The target is the bacterial HTH-type transcriptional activator TipA.

Target sequence: MATYTIREVAQRFHVQTSTLRYYEDQGLLCDVERDDAGRRVYTDSHIGRLEAIACFKHAGMSIDELKRFFAYEKDERAHIADMLELLESRHQAILKQRAALEEAYMHVLRKLHLYRDIQHSIETGAPYPDWANYDGKDFRADDQ

Starting binder sequence: GAMSKSELMLKYYAEENNDDDDDDADDGSPAAKIARYRRALAGLREQARKDPTPEVLLAIADFEEYIAQLEQ

In silico complex, binder last:
Amino acid sequence: MATYTIREVAQRFHVQTSTLRYYEDQGLLCDVERDDAGRRVYTDSHIGRLEAIACFKHAGMSIDELKRFFAYEKDERAHIADMLELLESRHQAILKQRAALEEAYMHVLRKLHLYRDIQHSIETGAPYPDWANYDGKDFRADDQ
Amino acid sequence: GAMSKSELMLKYYAEENNDDDDDDADDGSPAAKIARYRRALAGLREQARKDPTPEVLLAIADFEEYIAQLEQ
């Protein structure tokens, strides 16, 4: 039966030890025992829970959404529709975030092309570029 | 059975080096938690200035929100 210290777990999940204590305070990590020196003892069950927490947090779930999901998980038969609704809502939020990030990426590319041409203008005396010729343009093919 | 000398030294060394785990003076009161998370937040903010990883930024946001909840 493998056990882990708080530092080992924090290192594994790339978080601070304070984050693990926070998850305990929030009730996302339960049944964390203490050894004879009073130090936290984590098990493979906690590792599995932390893997789920990390996955869902990176997918954009709030702490409150995580609490609801794990509460539903305790009685899936009674809460399967609620669990699906939560996951379906997250799916739609992720699609919106991906679209928004793609638009932001395109905007940054427009600015890069503009300011590189401004640099060229300053260095060579070429005509100063006009944002109107970059606004709305799709430079993604050039970013290979 | 009894621990070997090597196992005992490793356990002793691990116990000495686990100081950041020891928050047992924390009585669980909102004031004690606020103080603990404010200290952690200061360290996270310094870390973020050097390397703003997603994990650090998420922790900062979580701790700020939790402190606000505790202060209500």

All structures and effects described here are computed, not measured, and each outcome rests on how a modelled interface is rated.

## Variant 1

The binder edits are A to G at position 40 (helix 2), and A to D at 59 and D to N at 62 (helix 3). The alanines graze target S18 and T19, respectively, while D62 touches target Y22 and I63 and pairs with K57. Predicted binding is stronger, and this variant becomes the reference.

D59 takes over the salt bridge to target K57, N62 stays against Y22, and G40 makes little contact. The pose shifts, pairing binder K33 with target D25 but parting binder D21 from target R39 and R40. The relocated acid may suit the lysine better, though no edit is isolated.

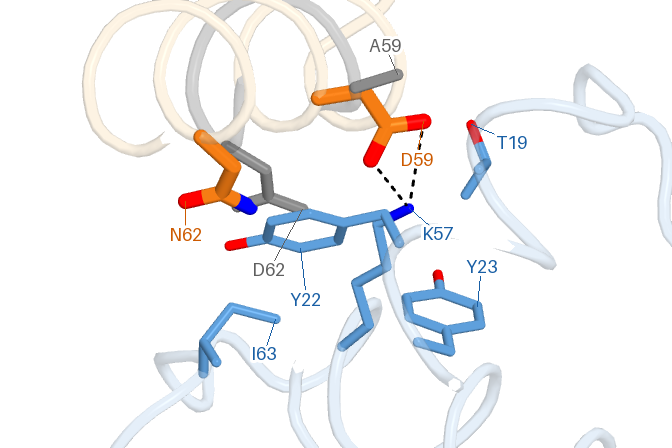
Binder edits D to N at 62 and A to D at 59 near target Y22 and K57, with old side chains gray, new ones orange and target residues blue. In every panel, a dashed line is a polar contact in that particular model; the text counts only contacts that most of the models share.

## Variant 2

The binder takes K to R at position 11, A to V at 25 and E to R at 55. Only E55, in helix 3, has a steady contact, a hydrogen bond to target H58. This variant is predicted to bind much worse, with no reliable pose. An arginine near target K57 could be repelled.

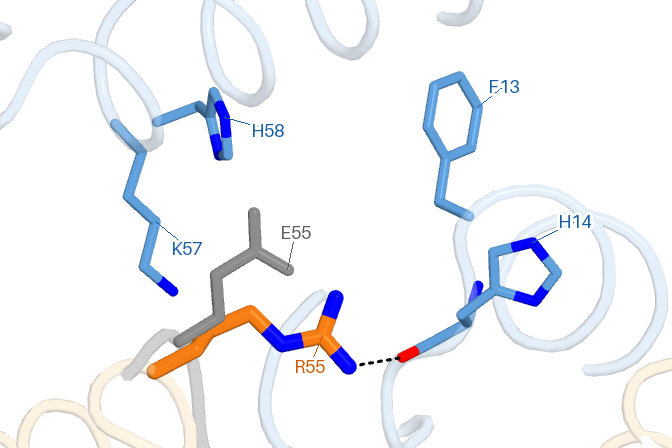
E to R at binder position 55, with target H14, K57 and H58.

## Variant 3

The edits are G to V at position 43, L to Q at 58 and A to K at 61. The G43 backbone hydrogen-bonds to target Q16, L58 rests on target K57, and A61 has no steady partner. Predicted binding improves, so all three are carried forward.

V43 packs against target Q16, which now bonds to the binder's G40 backbone. Q58 keeps its predecessor's contact and adds a hydrogen bond to the target M61 backbone, while K61 stays free. The added packing and the amide's bond may both help.

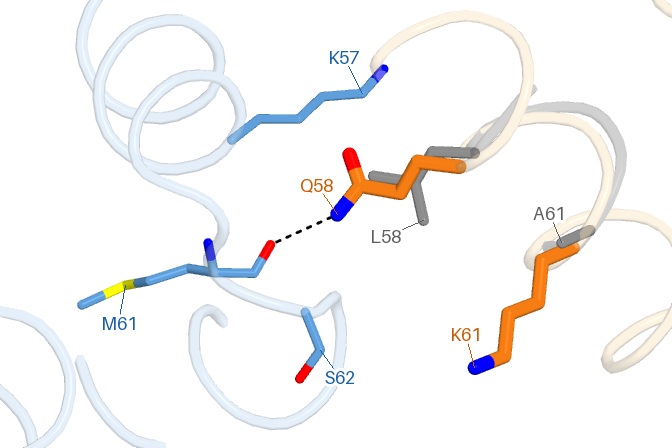
L to Q at binder position 58 and A to K at 61, with target K57 and M61.

## Variant 4

This variant combines G to N at position 40, N to T at 62 and F to S at 63. In the reference, G40 bonds to target Q16, N62 touches target Y22, and F63 covers target S18, T19 and Y22. Predicted binding is far weaker, and the placement is uncertain. Serine probably cannot fill the space left by the phenylalanine ring.

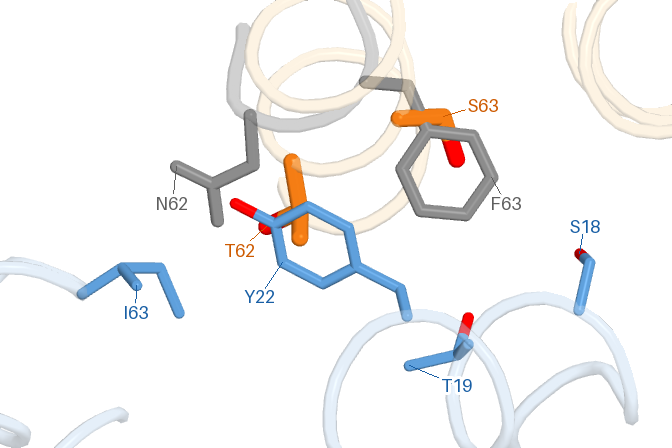
F to S at binder position 63 and N to T at 62, overlaid on the reference pose with target S18, T19 and Y22.

## Variant 5

The edits are D to E at positions 21 and 22, ending helix 1, and Y to E at 66 in helix 3. D21 hydrogen-bonds to target T17 and R21, D22 touches target I6, and Y66 lies against target Y22 and D25. The variant is predicted to bind far worse.

E21 has no steady contact and E22 only brushes target R21. E66 still touches target Y22 and bonds to Q26, but binder Y37 loses its bond to the target Y22 backbone. The longer acids seem to fit poorly despite their unchanged charge.

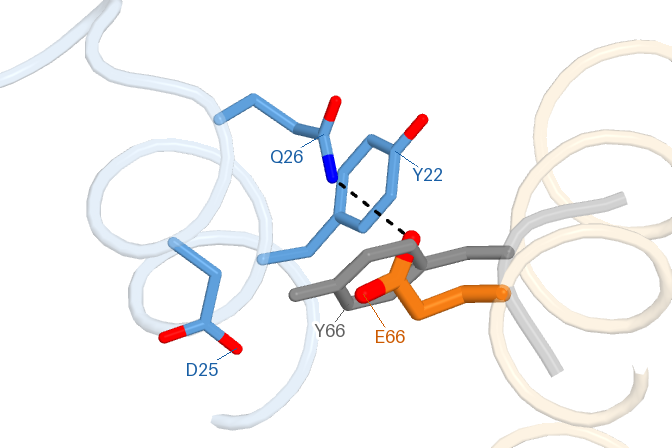
Y to E at binder position 66, with target Y22, D25 and Q26.

## Variant 6

The binder receives D to V at position 21, Y to L at 37, L to V at 44 and Y to F at 66. D21 and Y66 engage the target as above, and L44 grazes target Q16. Y37, in helix 2, packs against target S18 and Y22 and hydrogen-bonds to D25 and the R21 and Y22 backbone. Predicted binding falls sharply, leaving no dependable pose. Losing the polar groups at 21 and 37 is a plausible cause.

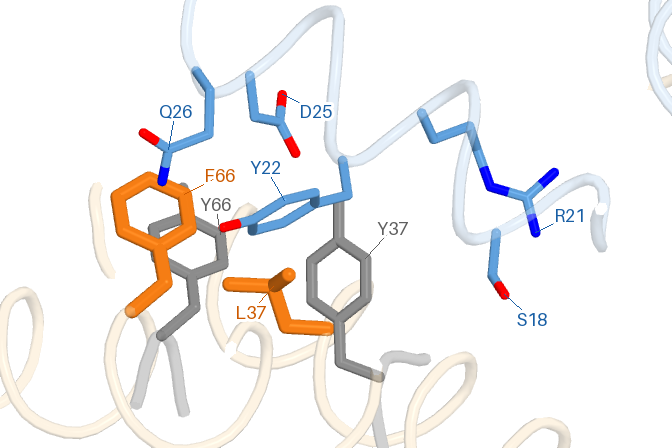
Y to F at binder position 66 and Y to L at 37, with target R21, Y22 and D25.

## Variant 7

The edits are D to E at position 23, Y to W at 37, D to W at 59 and Y to K at 66. Loop residue D23 touches target R39, both tyrosines contact target Y22 and D25, and D59 pairs with target K57. Much weaker binding is predicted, without a settled pose. Tryptophan supplies neither the hydroxyl of Y37 nor the charge of D59, which may explain the loss.

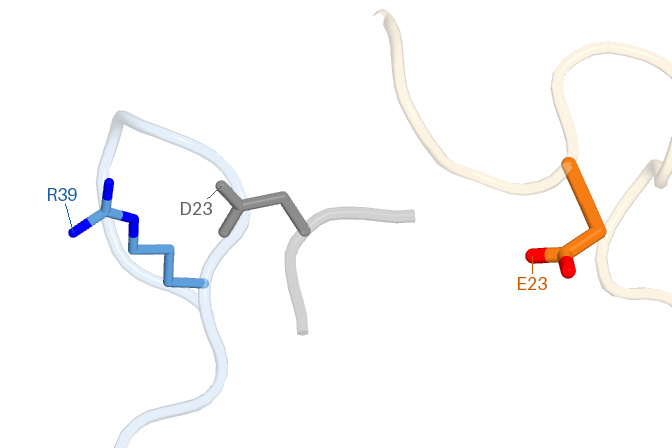
D to E at binder position 23, overlaid on the reference pose with target R39.

## Variant 8

Here the edits are D to H at position 24, D to E at 26, G to V at 40 and Q to L at 58. In the binder's loop, D24 skims target R21 and R34, and D26 pairs with R21. G40 and Q58 bond to target Q16 and M61, respectively. The variant is predicted to bind much worse and cannot be placed reliably. Earlier designs accommodate L58, so suspicion falls more on the loop edits or crowding at 40.

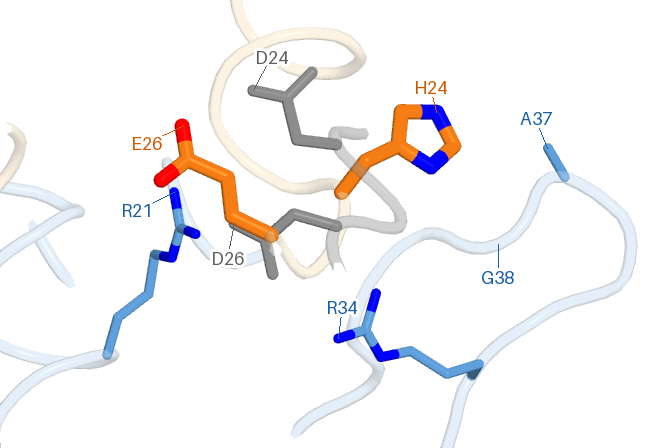
D to H at binder position 24 and D to E at 26, with target R21 and R34.

## Variant 9

The edits are V to Y at position 43, D to A at 59 and N to V at 62. The old residues meet target Q16, K57 and Y22, respectively. Predicted binding is far weaker, with no clear pose. Neither 59 nor 62 now offers target K57 an acid, and tyrosine may be too bulky at 43.

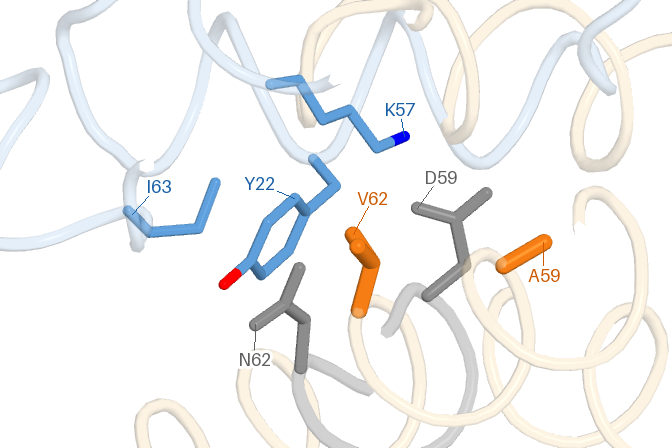
N to V at binder position 62 and D to A at 59, overlaid on the reference pose with target Y22 and K57.

## Variant 10

This variant carries D to S at position 23, Q to W at 58 and N to F at 62. D23 touches target R39, Q58 meets target K57 and M61, and N62 rests on target Y22. A large drop in predicted binding follows, and the pose is unresolved. Two large rings may overcrowd this face of helix 3.

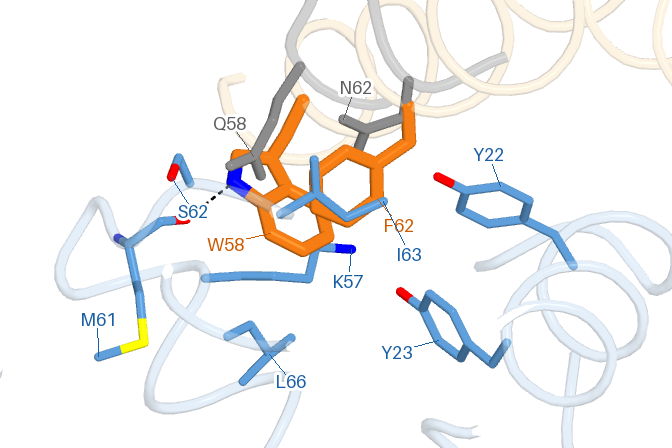
Q to W at binder position 58 and N to F at 62, with target Y22, K57 and M61.

## Variant 11

The edits are K to H at position 33 and R to E at 36, both in helix 2, and Y to K at 66. K33 pairs with target D25, R36 sits against the like-charged target R21, and Y66 contacts target Y22 and D25. Predicted binding is weaker.

In a shifted pose, E36 forms a salt bridge with target R21 and K66 with target D25. However, H33 has no steady partner, and binder Y37 loses its bonds to target Y22 and D25. The new charge pairs apparently do not repay these losses.

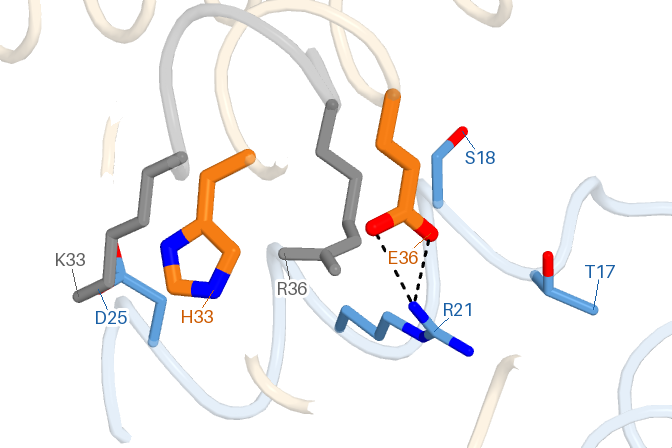
R to E at binder position 36 and K to H at 33, with target R21 and D25.

## Variant 12

The binder takes D to T at position 19, K to Y at 33 and R to E at 36. D19, in helix 1, pairs with target R7, K33 pairs with target D25, and R36 lies against target R21. This variant is predicted to bind worse.

The pose moves, T19 makes no steady contact, and Y33 hydrogen-bonds to target D25. E36 again pairs with target R21, but binder D26 no longer does, so removing the apparent repulsion may merely exchange one salt bridge for another.

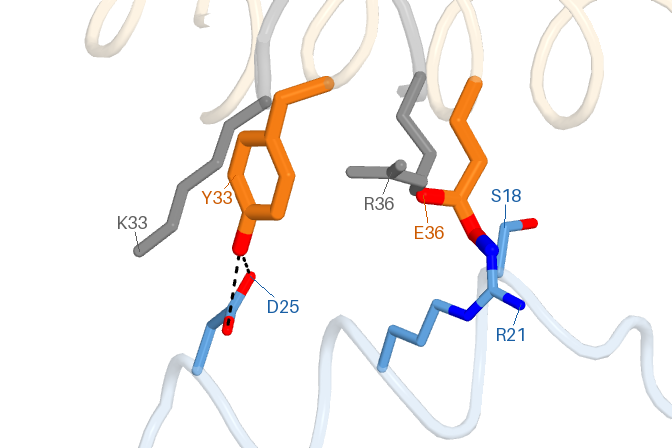
R to E at binder position 36 and K to Y at 33, with target S18, R21 and D25.

## Variant 13

The edits are E to D at position 15 and N to A at 18 in helix 1, D to T at 23 in the loop, and A to P at 31 in helix 2. Only D23 has a steady contact, with target R39. Stronger binding is predicted, making this variant the new reference.

D15 gains a salt bridge and a backbone hydrogen bond with target R7, and A18 packs against R7 and T17. T23 keeps the R39 contact and bonds through its backbone to target R21 and R40, while P31 has no steady partner. Binder D21 gains contacts with target S18 and R21, although binder D26 and G40 lose their bonds. Together, the edits seem to seat helix 1 more closely.

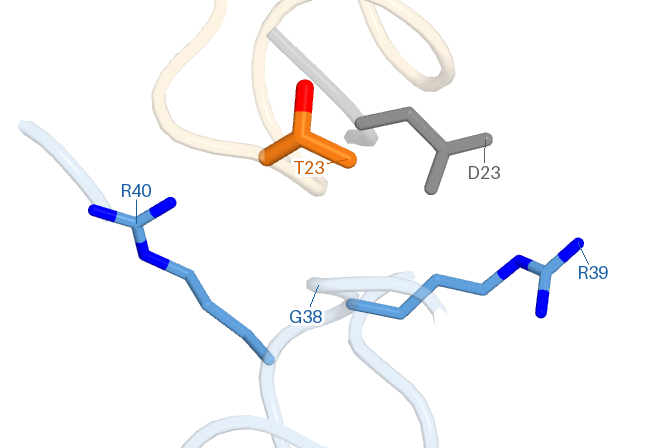
D to T at binder position 23, with target G38, R39 and R40.

## Variant 14

The edits are D to E at position 22, R to I at 36 and L to I at 44. D22 now touches target I6 and R39 and hydrogen-bonds to the R40 backbone. R36 pairs with target D25 close to R21, and L44 rests on target Q16. Predicted binding weakens.

The pose shifts: E22 has no steady contact, I36 packs against target R21, and I44 only skims Q16. Binder D15 and A18 also lose contacts with target R7, suggesting that the longer acid unseats helix 1.

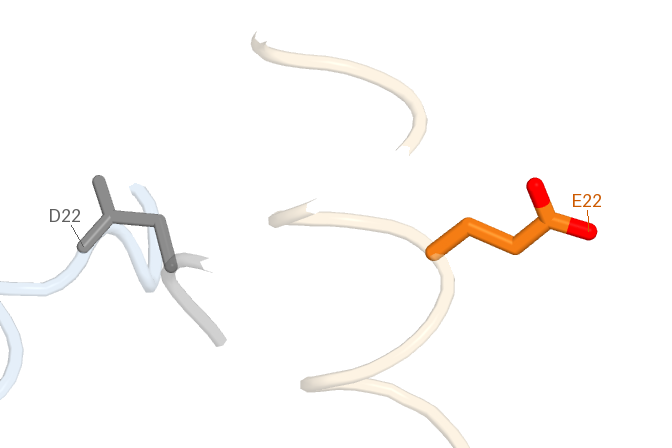
D to E at binder position 22, with the old binder overlaid on the new pose and no target residue near enough to draw.

## Variant 15

Helix 1 receives D to N at position 15 and D to E at 20 and 21. D15 pairs with target R7, D20 grazes target R21, and D21 hydrogen-bonds to target T17, S18, R21 and R40. The variant is predicted to bind worse.

N15 has no steady contact, and E20 remains marginal. E21 still touches target T17 and S18 but keeps only the bond to R21, and binder A18 loses its packing. Charge at 15 and a short side chain at 21 probably both matter.

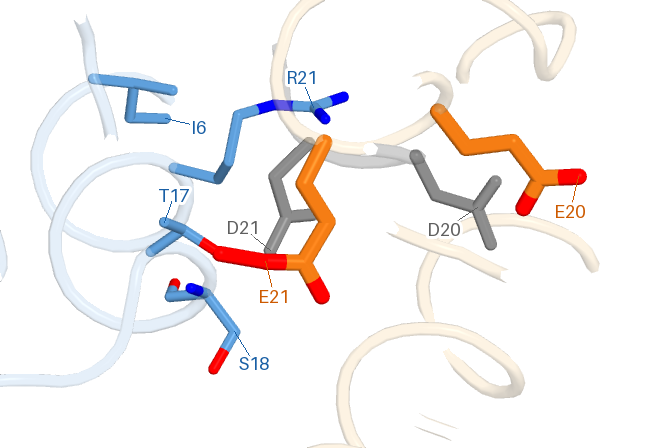
D to E at binder positions 21 and 20, with target T17, S18 and R21.

## Variant 16

The edits are D to Q at position 20, K to Y at 33 and D to Y at 59. D20 brushes target R21, while K33 and D59 form salt bridges with target D25 and K57, respectively. Predicted binding is much weaker, and no reliable pose emerges. Variant 12 holds a pose with Y33, which points tentatively to the lost acid at 59.

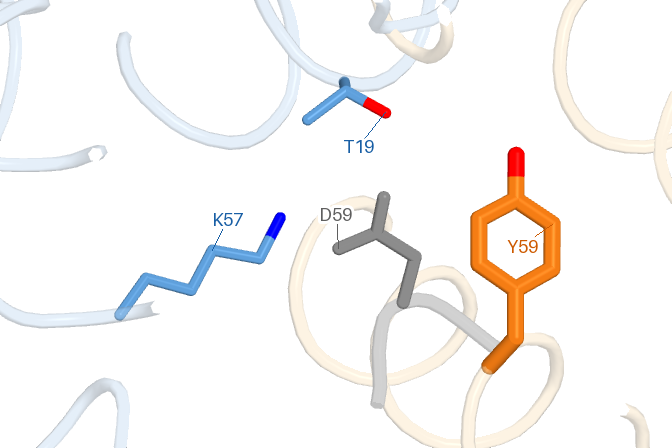
D to Y at binder position 59, overlaid on the reference pose with target T19 and K57.

## Variant 17

This variant combines D to R at position 22, D to N at 59 and Y to W at 66. D22 meets target I6, R39 and R40, D59 pairs with target K57, and Y66 contacts target Y22 and D25. It is predicted to bind far worse, with its placement uncertain. The new arginine probably faces repulsion from the target's arginines, and asparagine cannot form the salt bridge.

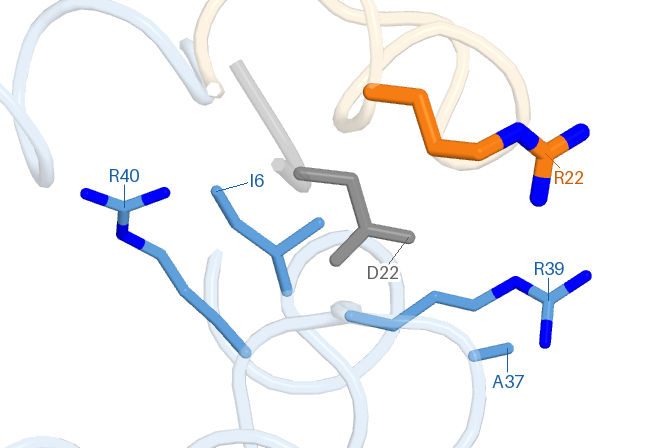
D to R at binder position 22, overlaid on the reference pose with target I6, R39 and R40.

## Variant 18

The edits are D to A at position 24, Y to V at 37 and Y to L at 66. D24 now forms salt bridges with target R34 and R40, and both tyrosines engage target Y22 and D25. Predicted binding drops steeply, with no convincing pose. The loss likely reflects some mix of the missing charge, rings and Y37 hydrogen bonds.

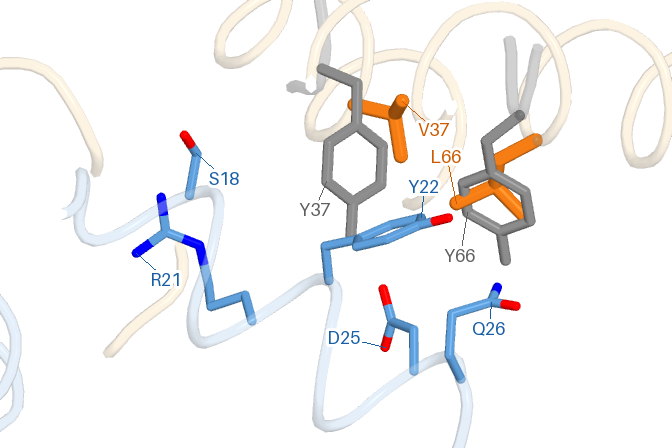
Y to V at binder position 37 and Y to L at 66, with target R21, Y22 and D25.

## What the predictions favor

The best design is variant 13, which also carries the edits of variants 1 and 3. It is predicted to bind far better than the starting binder, and its interface is modelled with confidence.

Final binder sequence: GAMSKSELMLKYYADENADDDDTDADDGSPPAKIARYRRGLAVLREQARKDPTPEVLQDIKNFEEYIAQLEQ

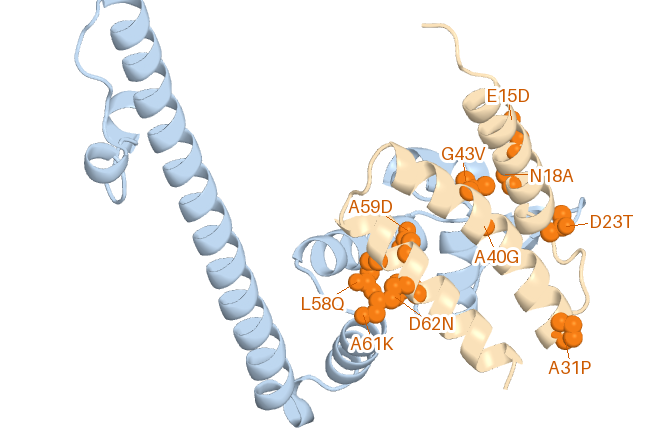
The final complex, with the target pale blue, the binder pale orange and side chains that differ from the start as orange spheres.

Because edits always come in groups, preferences at single positions are inferences. In helix 1 and the following loop, the predictions favor short acids facing the target's arginines: binder D15 and D19 for target R7, and binder D24 for target R34 and R40. Binder D21 and D22 hydrogen-bond along target T17, S18 and R40, with compact A18 and T23 beside them.

Around target Y22, they favor aromatic binder residues Y37, F63 and Y66 alongside the small, polar N62, with Y37 also supplying hydrogen bonds. Basic binder residues K33 and R36 suit target D25, and acidic D59 suits target K57. Binder V43 and L44 provide modest hydrophobic packing against target Q16, next to a small residue at 40.

The predictions argue against lengthening the aspartates at binder positions 21 and 22, replacing the aromatics at 37, 63 and 66, leaving target K57 without an acid, or adding bulk at 40, 58 and 62. Even a new salt bridge may not help if it displaces the contacts already holding the binder in place.